# Substitutions in a nanobody modelled against a Myxococcota nucleotidyltransferase family protein

The starting design was a 121-residue nanobody (VHH) that lay against helices and adjoining loops of a nucleotidyltransferase family protein from Myxococcota, using its framework as well as its three CDR loops. All structures and outcomes described here came from computation, not from experiment.

Target sequence: MKLTRLGAVILAAGAGTRLGGVAKALLRRGEQTFLERIVATARTIGLCDAVVVVGPPFGEAVAAHARDLGLRVVDNPDPARGMASSIGLGFAAISTGDSDAAWLWPVDHPDVSAATLRALVAMLDDHGVAQPRYQDRGGHPPLIARALWPALAACEAGTPTAREVIAGADVIALAVDDPGVVRDIDTPEALQA

Starting design: QVQLQESGGGLEQPGGSLRLSCATSGVILDDYLLGWYRQAPGKQRELVATFGPRGETYYADFVEGRFTISRDNAKNTVYLQMNGLRPEDTAVYYCHARNLLATTADDADYWGQGTQVTVSS

Structure prediction before any mutation:
């Protein structure tokens, strides 16, 4: 039986404009920030390394919070150039650690369950990506095998894009009864649900 | 200071082979993502192959098993062995190194000057 050492690349750059220009990572759902919820959930199934990608306008505040949680931080000073540059930076940083696979986790999905994560770990096997699906919608976080990290870390330098790398990989999709995999929290209504 | 210098390009016939070399200085290879890219005139630069710090490799779909990326840490050199060359492989090939220890996107990437590979049609 092989134990997978799990990492996480958490995407926390940018602002929640429909939430009044706030740092989404620092918003609370119950007693925890979004970042706290994500990290707490990931740690219940084993998390040996984590990188939070931060950037303007709230990068310093998010970085301080991430460090208080024991997470590594990398800065993307120009996140407006696209999500691919944050993904590349995060996978370059997580590559320095000992993880065998890593979650690609946007911070606005704080409601993903531990049961979903366990099922994805079990399904990864020798595939490149294990992706959750809810009611036929692809969701977050996918689990990305280390073999793909060089390609994801290289995406900023040319083609392919991070999406193209993931879409072209050996993806196993797992239907889950967890709406948290598709529920992004981008509005005040979503924050209250 | 990080420097990358490619060599080994040239003219070849279809089906032929070339081995590209990238001499590196100012790097500890284990701290870098290493790669080969190519750019034909009028086209976007595209990834050919990468080599990660644990020896993970990735190849673009168009490689189709014909190329192999490797490194020799003792010589500080990265290689691309190119077999089964086709006219569509004609391009300038660039060695690339991305600093995996960078904490910001600025100045994380280093590029060689390129070496021309030409496969006759």
């Amino acid at each position: 039986m092989k134990l997978t050492r799990l990492g996480a690349v958490i995407l926390a750059a940018g602002a929640g404009t429909r939430l009044g220009g706030v740092a989404k990572a620092l918003l609370r759902r119950g007693e925890q920030t979004f970042l706290e919820r994500i990290v707490a959930t990931a740690r219940t199934i084993g998390l040996c390394d984590a990188v939070v990608v931060v950037g303007p306008p709230f990068g310093e505040a998010v970085a301080a919070h991430a460090r208080d949680l024991g997470l590594r931080v990398v800065d993307n000073p120009d996140p407006a150039r696209g999500m691919a540059s944050s993904i590349g930076l995060g996978f370059a940083a997580i590559s320095t650690g000992d993880s065998d696979a890593a979650w690609l986790w946007p911070v606005d999905h704080p409601d993903v369950s531990a049961a979903t994560l366990r099922a994805l770990v079990a399904m990864l096997d020798d595939h490149g990506v294990a992706q959750p699906r809810y009611q036929d919608r692809g969701g977050h976080p996918p689990l990305i095998a280390r073999a793909l990290w060089p390609a994801l870390a290289a995406c900023e330098a040319g083609t392919p894009t991070a999406r193209e790398v993931i879409a072209g990989a050996d993806v196993i999709a797992l239907a889950v009864d967890d709406p948290g995999v598709v529920r992004d929290i981008d509005t005040p209504e979503a924050l209250q649900a | 200071q990080v420097q990358l210098q490619e060599s080994g390009g040239g003219l070849e016939q279809p089906g032929g082979s070339l081995r590209l070399s990238c001499a590196t200085s100012g790097v500890i290879l284990d701290d870098y993502l290493l790669g080969w890219y190519r750019q034909a005139p009028g086209k976007q630069r595209e990834l050919v192959a990468t080599f990660g710090p644990r020896g993970e490799t990735y190849y673009a779909d168009f490689v189709e098993g014909r190329f192999t990326i490797s490194r020799d840490n003792a010589k500080n050199t990265v290689y691309l062995q190119m077999n089964g060359l086709r006219p569509e492989d004609t391009a300038v090939y660039y060695c690339h190194a991305r600093n995996l220890l960078a904490t910001t996107a600025d100045d994380a990437d280093y590029w060689g000057q390129g070496t021309q590979v030409t496969v006759s049609s």

Numbering is sequential along each chain rather than by an antibody scheme, and residues belong to the binder unless assigned to the target.

Leu33, Tyr37, Leu47, Thr50 and Tyr58 covered a largely nonpolar target patch around Pro150, Ala151 and Ala154. Leu100 and Leu101 rested on the target helix bearing Ala92 and Thr96. Salt bridges joined Arg54, Glu56 and Arg98 to target Asp100, Arg146 and Glu156, respectively.

## Trial 1: R98I

R98I, in CDR3, greatly reduced predicted binding and was discarded. Arg98 had lain against target Ala92 and paired with target Glu156, whereas the variant could not be placed reliably. A short, branched hydrocarbon probably lacked the reach and polar tip useful here.

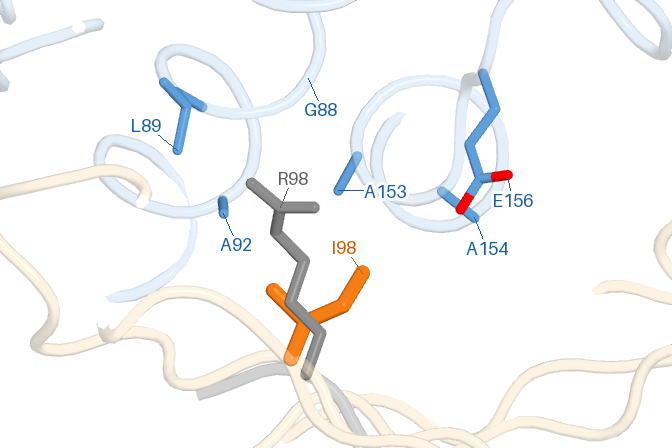
R98I near target Ala92, Ala153 and Glu156, with the old side chain gray, the new one orange and target residues blue. Each close-up shows one of several predicted models, with close polar atoms joined by dashes; the text counts only contacts that most of the models share.

## Trial 2: A108V

With A108V, in CDR3, the design ranked lower, so the starting sequence stood. Neither side chain touched the target consistently. Elsewhere, Gln44, Leu47 and Arg98 gained packing, but Thr103 lost its backbone hydrogen bond to target Asp75, suggesting an indirect effect on loop shape.

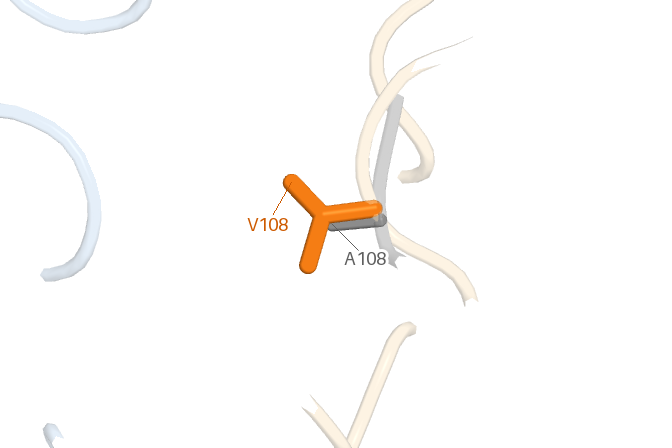
A108V, with no target residue close enough to be drawn.

## Trial 3: L29F/L101Y

L29F/L101Y improved predicted binding and became the best design so far. Position 29, in CDR1, had no steady contact before or after, and Tyr101 in CDR3 met target Thr96 as leucine had. The contacts did not explain the gain, and neither substitution could be credited alone.

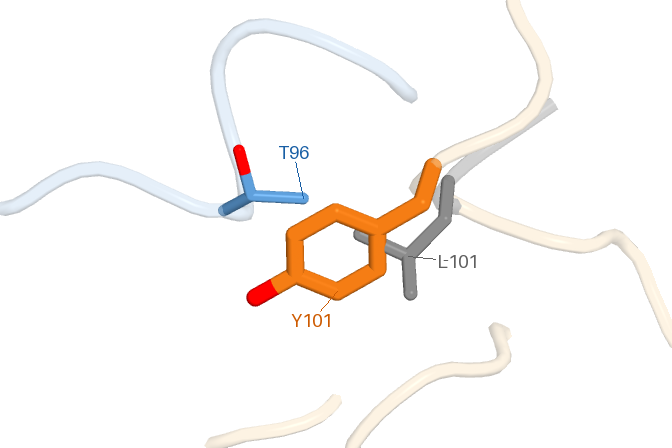
L101Y beside target Thr96.

## Trial 4: R54D/Y101L

R54D/Y101L made the modelled interaction far weaker and was dropped. Arg54 in CDR2 had leaned on target Arg146 despite their like charges, and Tyr101 on target Thr96. Although aspartate might seem a better partner for arginine, no dependable binding arrangement emerged. Leu101 had been tolerated at the start, making Asp54 the likelier cause, perhaps through repulsion from target Asp98 and Asp100.

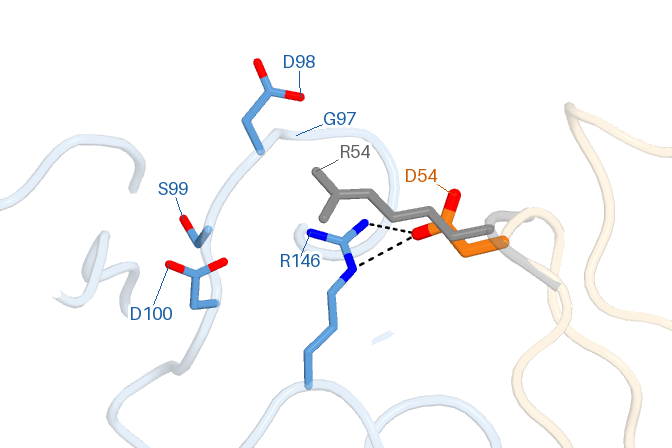
R54D near target Asp98, Asp100 and Arg146.

## Trial 5: D30E

D30E left predicted binding essentially unchanged and was not kept. Neither acid engaged the target steadily from this CDR1 position, so the extra methylene presumably mattered little.

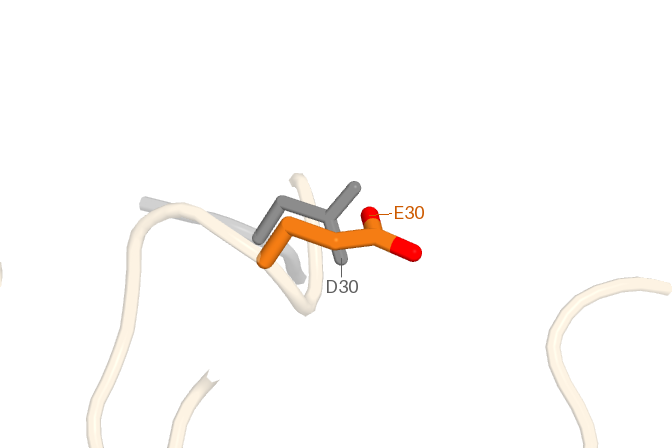
D30E, with no target residue near enough to show.

## Trial 6: Y58F

The Y58F variant ranked about level with the best design so far, and tyrosine was retained. Both rings sat against target Ala151 from CDR2, suggesting that the hydroxyl contributed little.

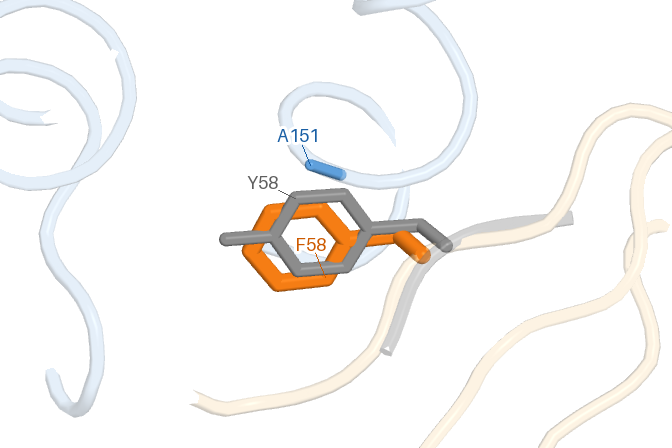
Y58F beside target Ala151.

## Trial 7: T104S

T104S, in CDR3, made no appreciable difference to the ranking and was set aside. Threonine only grazed target Asp75 and Pro77, and serine brushed these and target Val74. The missing methyl group apparently had little packing to lose.

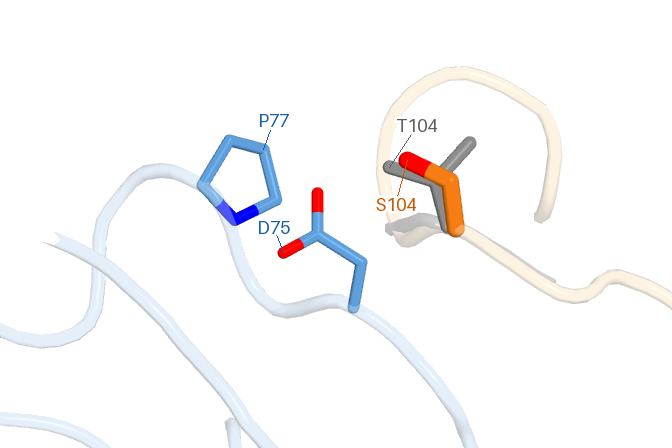
T104S near target Asp75 and Pro77.

## Trial 8: T50K/R54W

The CDR2 variant T50K/R54W was predicted to bind far worse and was rejected. Thr50 had lightly touched target Pro150, Ala151 and Ala154, while Arg54 lay against target Arg146. The variant had no convincing placement. Lysine may have crowded a charge onto the nonpolar patch, or tryptophan may have fitted its polar surroundings poorly.

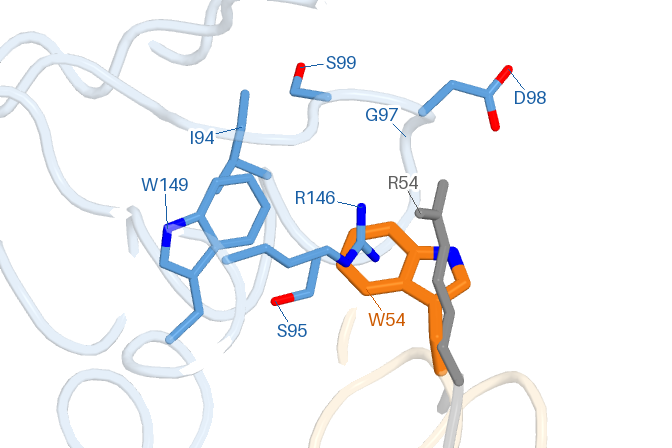
R54W laid onto the earlier design's pose, near target Asp98, Arg146 and Trp149.

## Trial 9: G55D/T104Y

G55D/T104Y strengthened the modelled interaction, and both substitutions were carried forward. Neither Asp55 in CDR2 nor Tyr104 in CDR3 held a steady contact, but the interface changed elsewhere. Arg45 and Arg54 gained hydrogen bonds to the target backbone at Ala157 and Ser99, respectively, and Leu47 exchanged target Ala154 for Ala151. Arg98 lost its contacts with target Ala92 and Glu156, so that salt bridge seemed dispensable. The benefit was probably indirect and could not be assigned to either substitution.

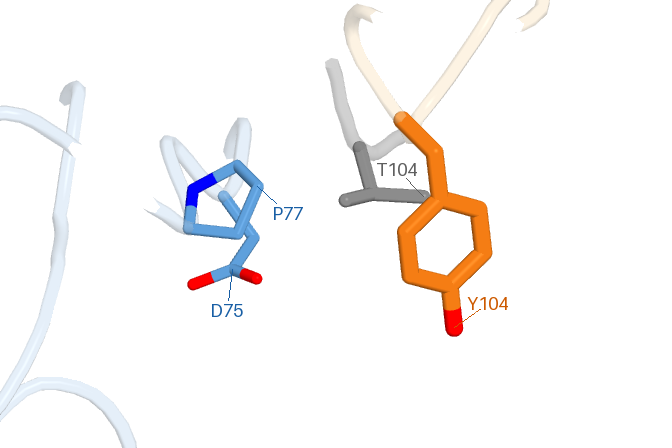
T104Y near target Asp75 and Pro77.

## Trial 10: E56R/Y58S

E56R/Y58S, in CDR2, ranked far lower and was not adopted. Glu56 had formed a salt bridge with target Arg146, and Tyr58 had covered target Leu148 and Ala151. No reliable complex was obtained afterwards. Charge repulsion, loss of the aromatic ring or both could have been responsible.

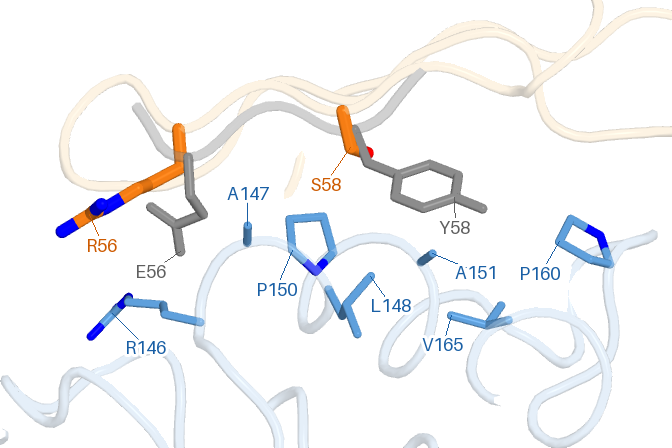
E56R/Y58S laid onto the earlier design's pose, near target Arg146, Leu148, Pro150 and Ala151.

## Trial 11: L33F/R54T

L33F/R54T sharply reduced predicted binding and was discarded. Phe33 in CDR1 kept leucine's contacts with target Pro150 and Ala153 and added target Ser95. Thr54 lost arginine's hydrogen bonds to the target backbone at Asp98 and Ser99, its salt bridge to target Asp100 and its packing against target Arg146. The binder shifted, gaining some contacts but breaking the Arg45 hydrogen bond to target Ala157. Either the bulkier ring or the shortened side chain could have driven this.

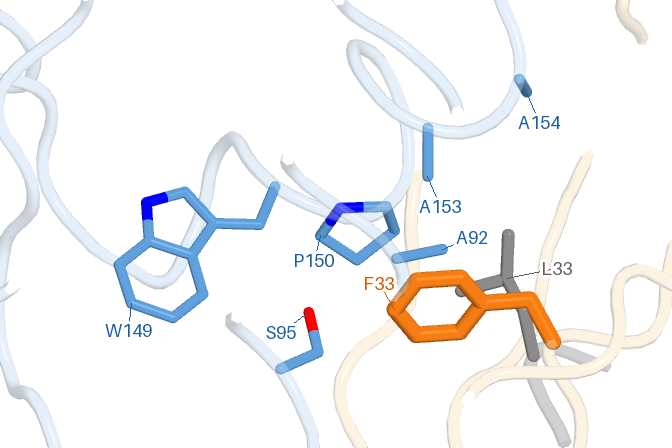
L33F near target Ser95, Pro150 and Ala153.

## Trial 12: Y101K

With Y101K, the nanobody was predicted to bind better and became the best design so far. Lysine rested on target Thr96, as tyrosine had, so the contacts alone gave no explanation. A flexible chain with a charged tip may have suited this polar site better than a ring.

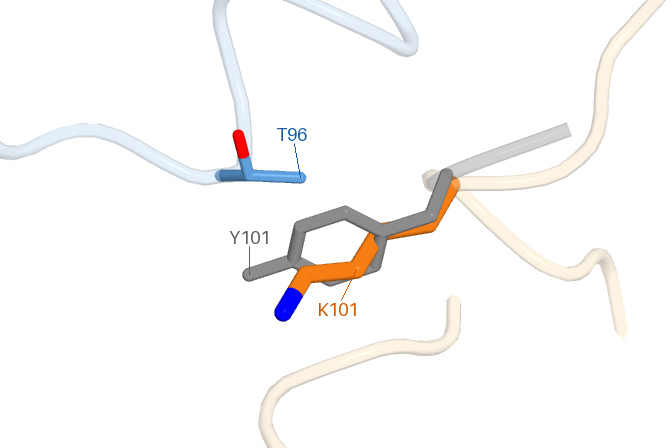
Y101K beside target Thr96.

## Trial 13: L33V/L100T

L33V/L100T left the modelled interaction much weaker and was dropped. Leu33 had fitted against target Pro150 and Ala153, and Leu100 in CDR3 against target Ala92 and Ser95. The variant's position was uncertain. The shorter, beta-branched replacements may have failed to reach these small residues, though their effects were not separated.

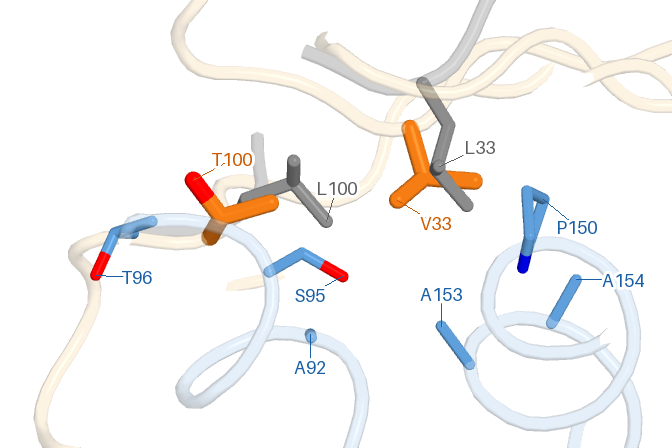
L33V/L100T near target Ala92, Ser95, Pro150 and Ala153.

## Trial 14: L33K/R54G

The L33K/R54G variant ranked far lower and was rejected. Leu33 had contacted target Pro150 and Ala153, and Arg54 target Asp98 and Arg146, but no trustworthy arrangement remained. A charge on the nonpolar patch and the loss of arginine's side chain were both plausible causes.

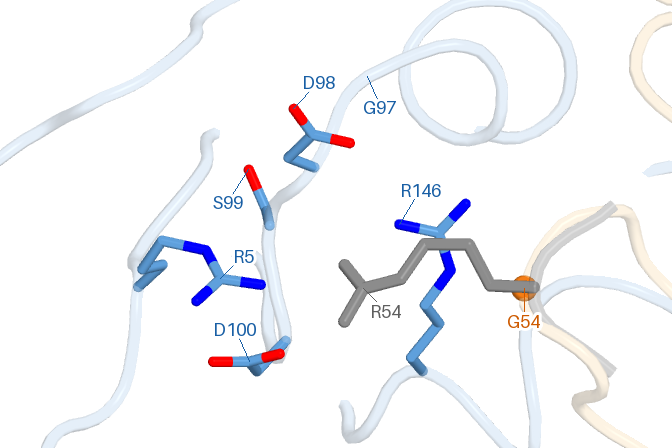
R54G laid onto the earlier design's pose, near target Asp98, Asp100 and Arg146.

## Trial 15: K101P

K101P reduced predicted binding, so lysine stayed. Proline still touched target Thr96, suggesting that the cost came from constraining the CDR3 backbone or removing the charge.

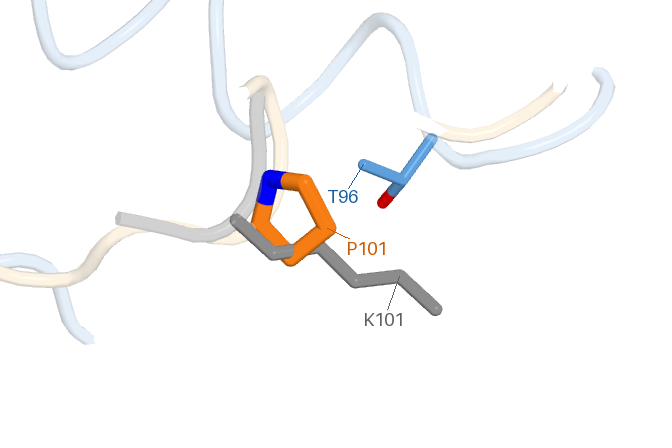
K101P beside target Thr96.

## The final design and what the predictions favored

The best design overall came from trial 12. It carried L29F/G55D/L101K/T104Y relative to the start, ranked far higher and had a confidently predicted interface.

Final design: QVQLQESGGGLEQPGGSLRLSCATSGVIFDDYLLGWYRQAPGKQRELVATFGPRDETYYADFVEGRFTISRDNAKNTVYLQMNGLRPEDTAVYYCHARNLKATYADDADYWGQGTQVTVSS

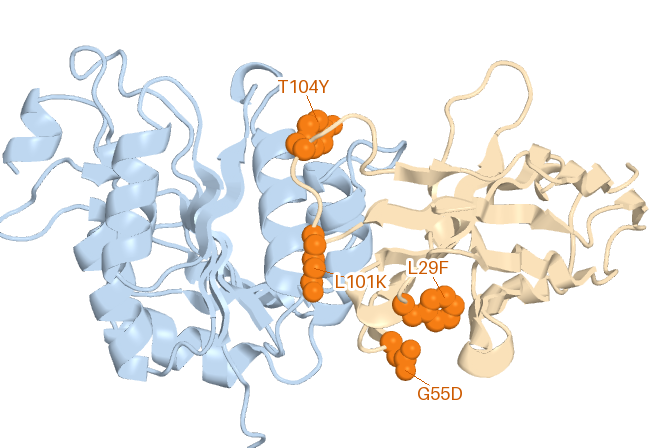
The final complex, with the target pale blue, the binder pale orange and side chains that differ from the start as orange spheres.

The predictions favored uncharged packing over the target's alanine-rich helices, supplied by Leu33, Leu47, Thr50, Leu100 and an aromatic ring at position 58, either tyrosine or phenylalanine. Framework residues Tyr37, Arg45 and Leu47 added hydrogen bonds to the target backbone at Ala154, Ala157 and Thr159.

Around this core, they favored charged side chains: Arg54 beside target Asp98, Glu56 paired with target Arg146, Arg98 reaching the backbone of target Ala153, and lysine over tyrosine or proline at position 101. Positions 30 and 104 tolerated conservative changes.

They disfavored isoleucine at 98 and valine at 108. Every variant that replaced Leu33, Thr50, Arg54, Glu56 or Leu100 also ranked far lower, which argued for preserving those residues, although each was changed only as part of a pair.